The starting design is an antibody Fv that sits against a largely helical surface of a transcriptional repressor, an SmtB homolog from the Terrabacteria group. Nothing here is measured in a lab: the structures and the effect of each replacement are computed predictions.

Target: MGDTKESLIKLAELFKILGDPTRLTIVELLLDNEMCVNHIAETMGMGQSAISHQLRVLRQARLVTYRKEGKTVYYSLDDDHVEGLVRMGMEHVAHQ

Starting design: VH: QITLKESGPTLVKPTQTLTLTCSFSGFSSSFISYGVGWIRQPPGKALEWLALIDFLDNKYHTTSLKTRLTISKDTSKNQVVLTMTNMDPVDTATYYCARVEEILALEIIRIDIWGQGTTVTVSS VL: ELVLTQPPSVSAAPGQKVTISCSGSSSDVANNLFSWYQQLPGTAPKLLIYDNKFRPSGIPDRFSGSKSGTSATLGITGLQTGDEADYYCGTWDKSRRVWVFGGGTELTVL

Binder residues carry H: for the heavy chain or L: for the light, numbered sequentially along each chain. Target residues have no prefix.

CDR-H3 lies at the centre, with H:Ile103 through H:Leu106 covering Thr25, Glu28, Leu29, Thr43 and Met44. The other heavy-chain loops reach Asp32 and the helix bearing Arg87, Met90 and Ala94, while CDR-L2 meets the helix around His39 and Glu42. Each step is compared with the incumbent, the best design so far.

Q: What happens with arginine in place of H:Leu104 and tyrosine in place of H:Arg110? The leucine's backbone hydrogen-bonds to Glu28, and H:Arg110 grazes Leu29 and Thr43.

A: The pair is expected to reduce affinity sharply, so the start remains the incumbent. The variant cannot be placed reliably on the target, which leaves no contacts to interpret and no way to divide the blame.

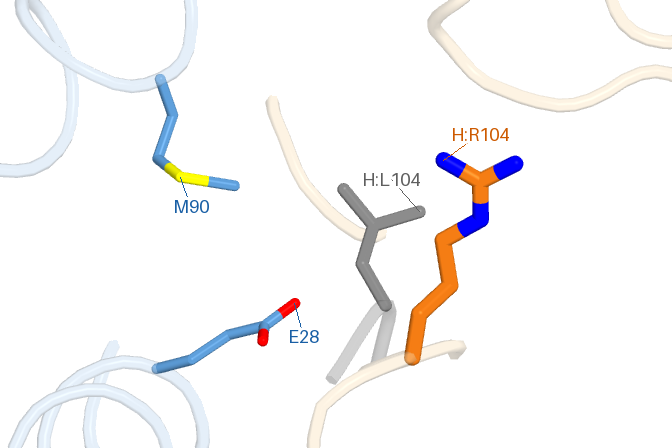
Arginine in place of H:Leu104, overlaid on the earlier pose near Glu28 and Met90, with the old side chain gray, the new one orange and target residues blue. These views use one predicted model apiece and draw its polar contacts as dashes; the text goes by what most predictions agree on, which may be fewer bonds.

Q: How does arginine fare in place of H:Glu101, which has no stable contact with the target?

A: It is expected to enhance affinity, and this variant becomes the incumbent. The arginine hydrogen-bonds to the backbones of Glu28, Leu29 and Leu31, and H:Leu104 settles against Met90, though some light-chain contacts with Glu42 and Thr43 lapse. The benefit could come from the new bonds or simply from removing a negative charge near Glu28 and Asp32.

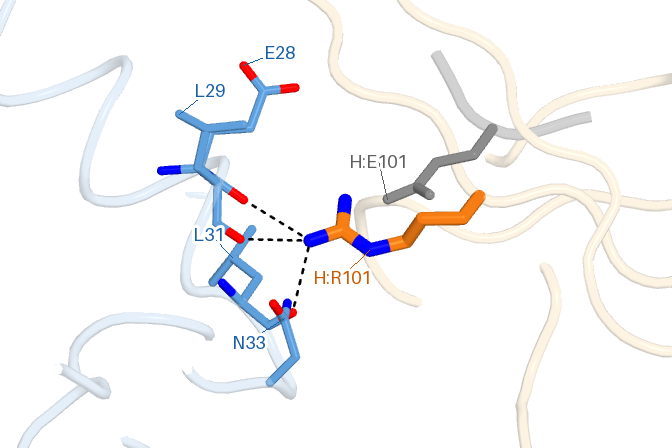
Arginine in place of H:Glu101, beside Glu28, Leu29, Leu31 and Asn33.

Q: H:Ala105 rests on Thr25 and bonds to Glu28 through its backbone. What does leucine do in its place?

A: Expected affinity falls, and alanine stays. Leucine keeps the backbone bond but lies against Leu24 instead of Thr25, while L:Lys53 loses its salt bridge to Glu42. The branched side chain may fit poorly over Thr25, outweighing some restored light-chain contacts.

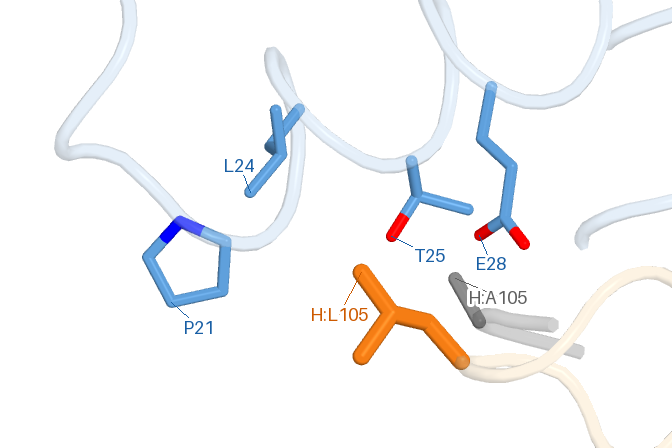
Leucine in place of H:Ala105, with Pro21, Leu24, Thr25 and Glu28.

Q: What about threonine in place of H:Ile108 and isoleucine in place of L:Leu33? Both original residues just brush Thr43.

A: Together they are expected to reduce affinity greatly, and neither is kept. Neither new residue holds a contact, H:Ile103 comes away from Glu28 and Leu29, and H:Arg101 loses its bond to Leu29. One or both positions may help support the shape of CDR-H3.

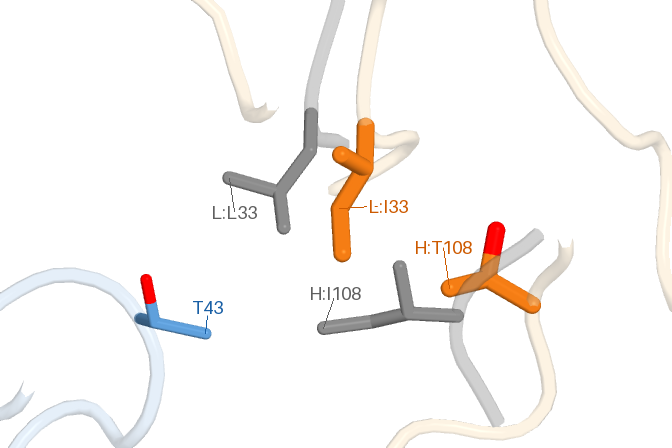
Threonine in place of H:Ile108 and isoleucine in place of L:Leu33, near Thr43.

Q: What follows from phenylalanine in place of H:Tyr34 and methionine in place of H:Ile103? The tyrosine touches and hydrogen-bonds to Asp32, and the isoleucine lies across Glu28 and Leu29.

A: Reduced affinity is expected, so the incumbent stands. Phenylalanine still touches Asp32 but has no hydroxyl to bond with it. Methionine retains only Leu29, and H:Arg101 loses its bonds to Glu28 and Leu29. Either replacement could account for the decline.

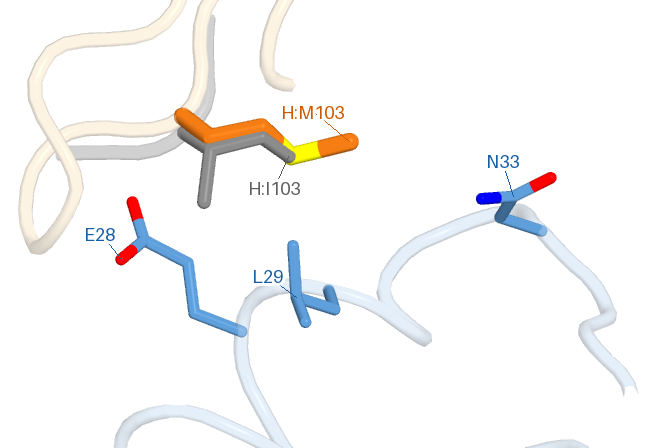
Methionine in place of H:Ile103, with Glu28, Leu29 and Asn33.

Q: Suppose glutamate goes in place of H:Ile108 and phenylalanine in place of L:Leu33, the two residues that skim Thr43?

A: This step is expected to reduce affinity and is set aside. Phenylalanine makes fuller contact with Thr43 and glutamate stays at its edge, but H:Arg101 again loses its bond to Leu29. An added negative charge may be unwelcome near this acidic surface, although its effect is not isolated.

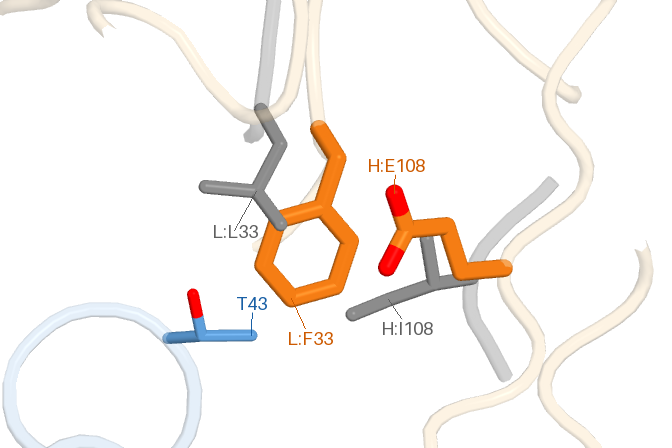
Phenylalanine in place of L:Leu33 and glutamate in place of H:Ile108, around Thr43.

Q: The framework residue L:Tyr50 leans on His39. What is the effect of serine in its place?

A: Predicted affinity is about the same, and the incumbent keeps its tyrosine. Serine has no lasting contact, but L:Asp51 moves against His39, and both it and L:Leu33 engage Thr43. These neighbours may compensate for the missing ring.

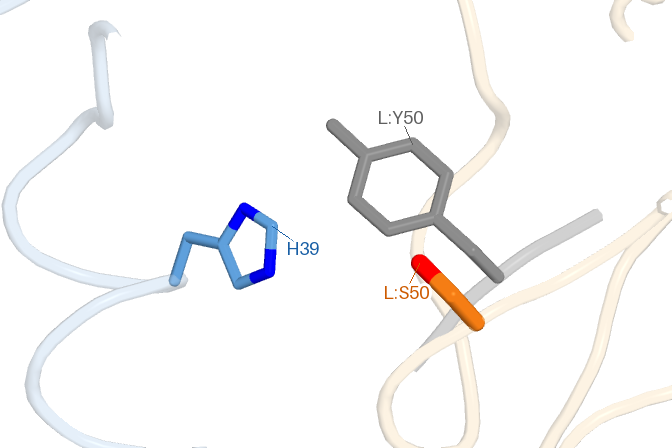
Serine in place of L:Tyr50, near His39.

Q: How does the design respond to isoleucine in place of H:Leu104 and aspartate in place of L:Phe54? The leucine touches Met90 and bonds to Glu28 through its backbone, and the phenylalanine sits on His39.

A: A large reduction in affinity is expected, and both are dropped. Isoleucine keeps the backbone bond but loses Met90. Aspartate touches and hydrogen-bonds to His39, while L:Asp51 loses its own bond there. Lost hydrophobic packing and a new negative charge near Glu42 are both plausible causes.

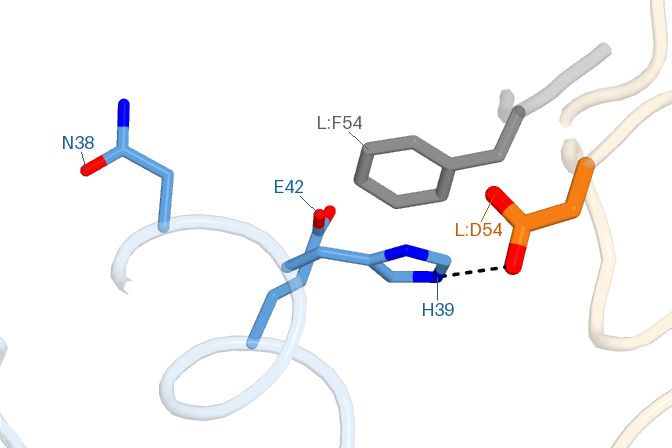
Aspartate in place of L:Phe54, with Asn38, His39 and Glu42.

Q: What comes of tyrosine in place of H:Ser30, which makes no consistent target contact?

A: It is expected to leave affinity essentially unchanged and is not carried forward. The ring only grazes Glu91, probably too peripheral a contact to matter.

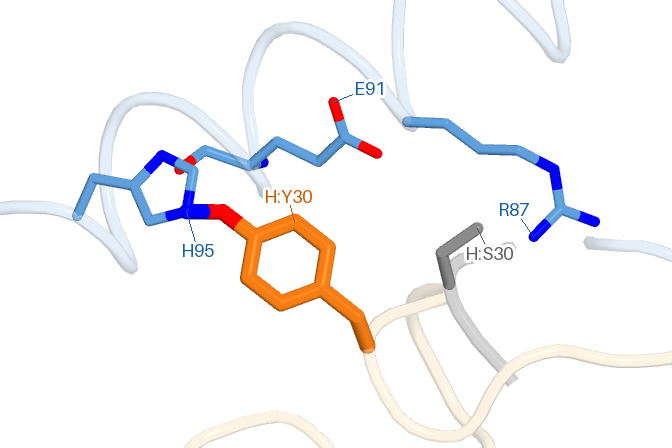
Tyrosine in place of H:Ser30, near Arg87, Glu91 and His95.

Q: And methionine in place of H:Ala105, with tyrosine in place of L:Phe54? The alanine contacts Thr25 and Glu28, and the phenylalanine contacts His39.

A: The combination is expected to enhance affinity and becomes the incumbent. Methionine keeps Thr25 and the backbone bond to Glu28 while reaching Pro21, perhaps because its unbranched chain fits where leucine's does not. Tyrosine stays on His39 and adds hydrogen bonds to Asn38 and Glu42. Both look useful, but their contributions cannot be separated.

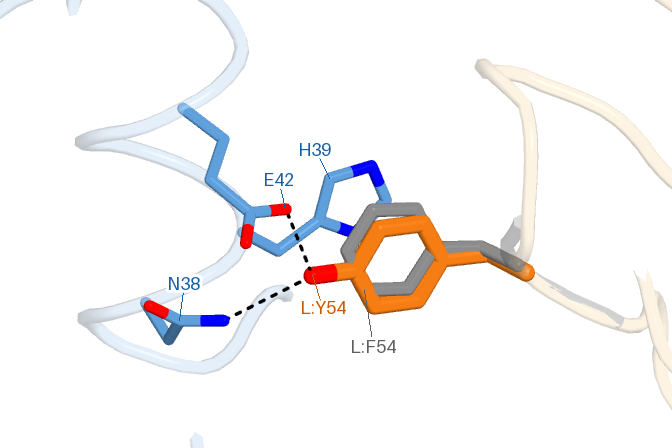
Tyrosine in place of L:Phe54, with Asn38, His39 and Glu42.

Q: H:Arg101 now hydrogen-bonds to Asn33 as well as the backbones of Glu28, Leu29 and Leu31. What if isoleucine takes its place?

A: Little change in affinity is expected, so arginine stays. Isoleucine makes none of those bonds and merely brushes Asp32, which also ends up close to the like-charged H:Asp112. This suggests that the earlier gain owes more to removing glutamate than to arginine's hydrogen bonds.

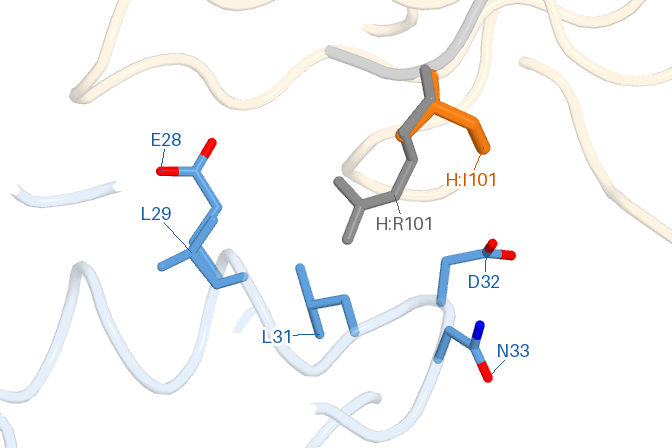
Isoleucine in place of H:Arg101, with Glu28, Leu29, Leu31, Asp32 and Asn33.

Q: What does arginine do in place of H:Met105, which covers Pro21 and Thr25 and makes a backbone bond to Glu28?

A: It is expected to reduce affinity steeply, and methionine is retained. Arginine still meets Thr25 but loses both Pro21 and the bond to Glu28. This spot seems to need nonpolar packing, even with an acidic residue nearby.

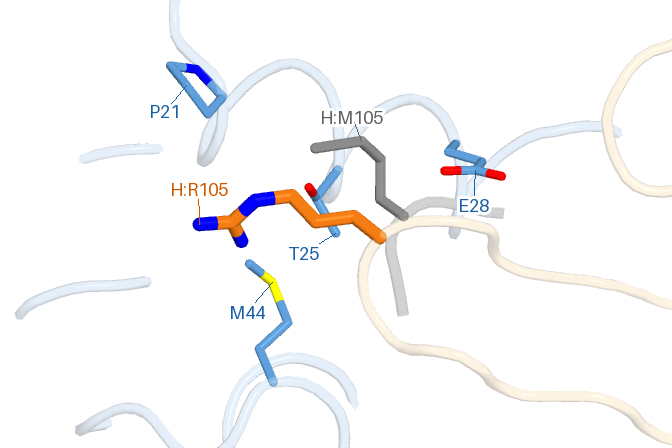
Arginine in place of H:Met105, among Pro21, Thr25, Glu28 and Met44.

Q: How about serine in place of H:Ile32 and leucine in place of H:Met105? The isoleucine lies against Arg87, and the methionine engages Pro21, Thr25 and Glu28.

A: The prediction is reduced affinity, leaving the incumbent as it is. Serine lets go of Arg87, and leucine holds only Pro21. Leucine's second failure to sit on Thr25 suggests a shape mismatch, though the serine may also contribute.

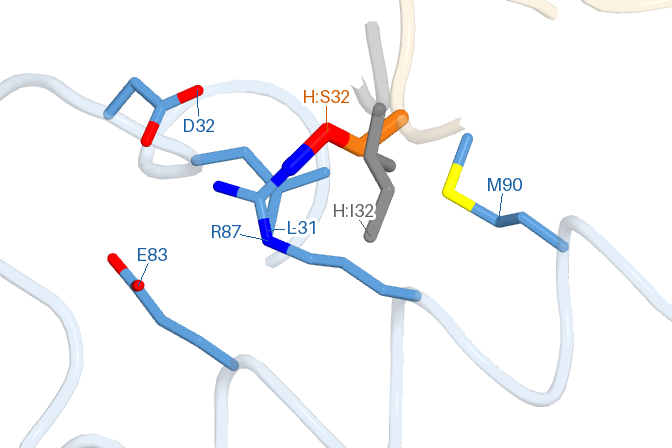
Serine in place of H:Ile32, near Leu31, Asp32, Arg87 and Met90.

Q: What happens with valine in place of H:Glu102, which has only a glancing contact with Glu28?

A: Enhanced affinity is expected, and valine joins the incumbent. Its contact with Glu28 is just as faint, although H:Ser33 now rests on Leu31. The contacts explain little, but relief of repulsion between the two glutamates is a reasonable inference.

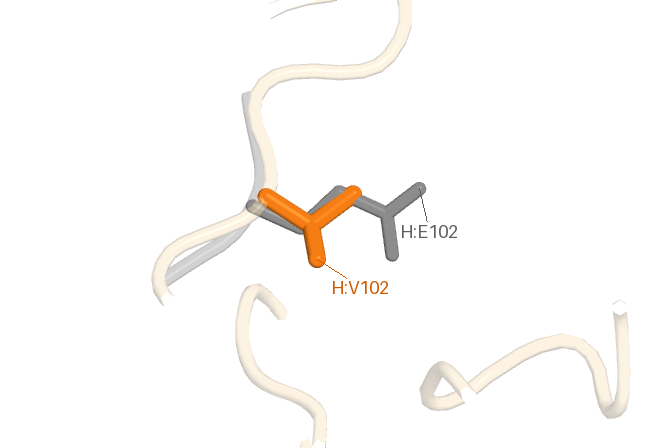
Valine in place of H:Glu102, with no target residue close enough to be drawn.

Q: What results from methionine in place of H:Ser33 and arginine in place of H:Tyr34? The serine touches Leu31, and the tyrosine lies against Asp32 and hydrogen-bonds to it.

A: The two are expected to reduce affinity and are not kept. Methionine reaches Glu28, Leu31 and Met90, and the new arginine forms salt bridges with Asp32 and Glu83. H:Arg99 and H:Arg101 also pair with Asp32, though the latter loses its bond to Leu29. These richer contacts do not explain the result; crowded positive charges or the loss of tyrosine might.

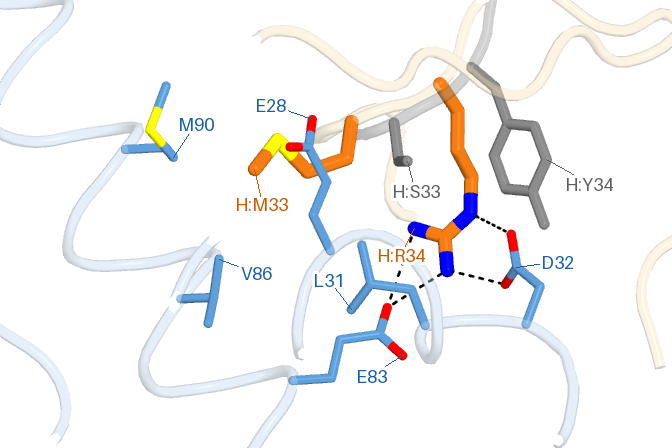
Methionine in place of H:Ser33 and arginine in place of H:Tyr34, with Glu28, Leu31, Asp32, Glu83 and Met90.

The best design of the series carries arginine in place of H:Glu101, valine in place of H:Glu102, methionine in place of H:Ala105 and tyrosine in place of L:Phe54. Its interface is modelled with confidence, and its predicted affinity is far above that of the start.

Final design: VH: QITLKESGPTLVKPTQTLTLTCSFSGFSSSFISYGVGWIRQPPGKALEWLALIDFLDNKYHTTSLKTRLTISKDTSKNQVVLTMTNMDPVDTATYYCARVRVILMLEIIRIDIWGQGTTVTVSS VL: ELVLTQPPSVSAAPGQKVTISCSGSSSDVANNLFSWYQQLPGTAPKLLIYDNKYRPSGIPDRFSGSKSGTSATLGITGLQTGDEADYYCGTWDKSRRVWVFGGGTELTVL

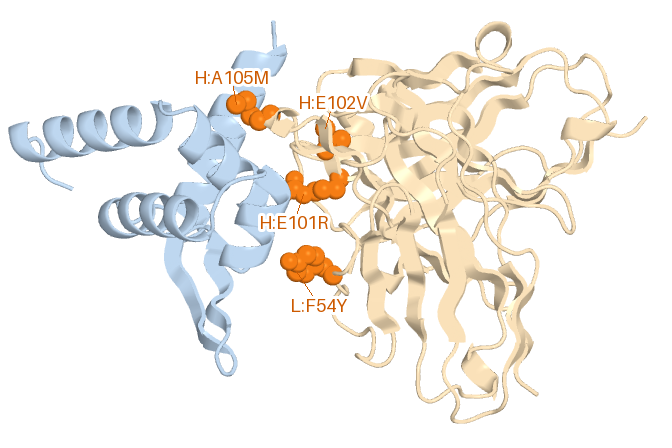
The whole final complex, with the target pale blue, the binder pale orange and the side chains that differ from the start as orange spheres.

Against this target, the predictions favor a hydrophobic CDR-H3 tip whose backbone bonds to Glu28. That means H:Ile103 on Leu29, H:Leu104 on Met90 and a flexible nonpolar chain such as H:Met105 across Pro21 and Thr25. H:Leu106, never varied, extends the patch to Thr43 and Met44. On the flanks, the favored design uses tyrosines that both pack and hydrogen-bond: H:Tyr34 at Asp32, and L:Tyr54 at Asn38, His39 and Glu42. H:Ser30 and L:Tyr50 appear more forgiving.

The predictions also favor keeping glutamate out of heavy-chain positions 101 and 102, with arginine and isoleucine serving about equally at 101. They argue against leucine or arginine at heavy-chain position 105. With less certainty, since the replacements come in pairs, they also discourage disturbing H:Leu104 or H:Ile108, giving up H:Tyr34, or placing an acid at light-chain position 54.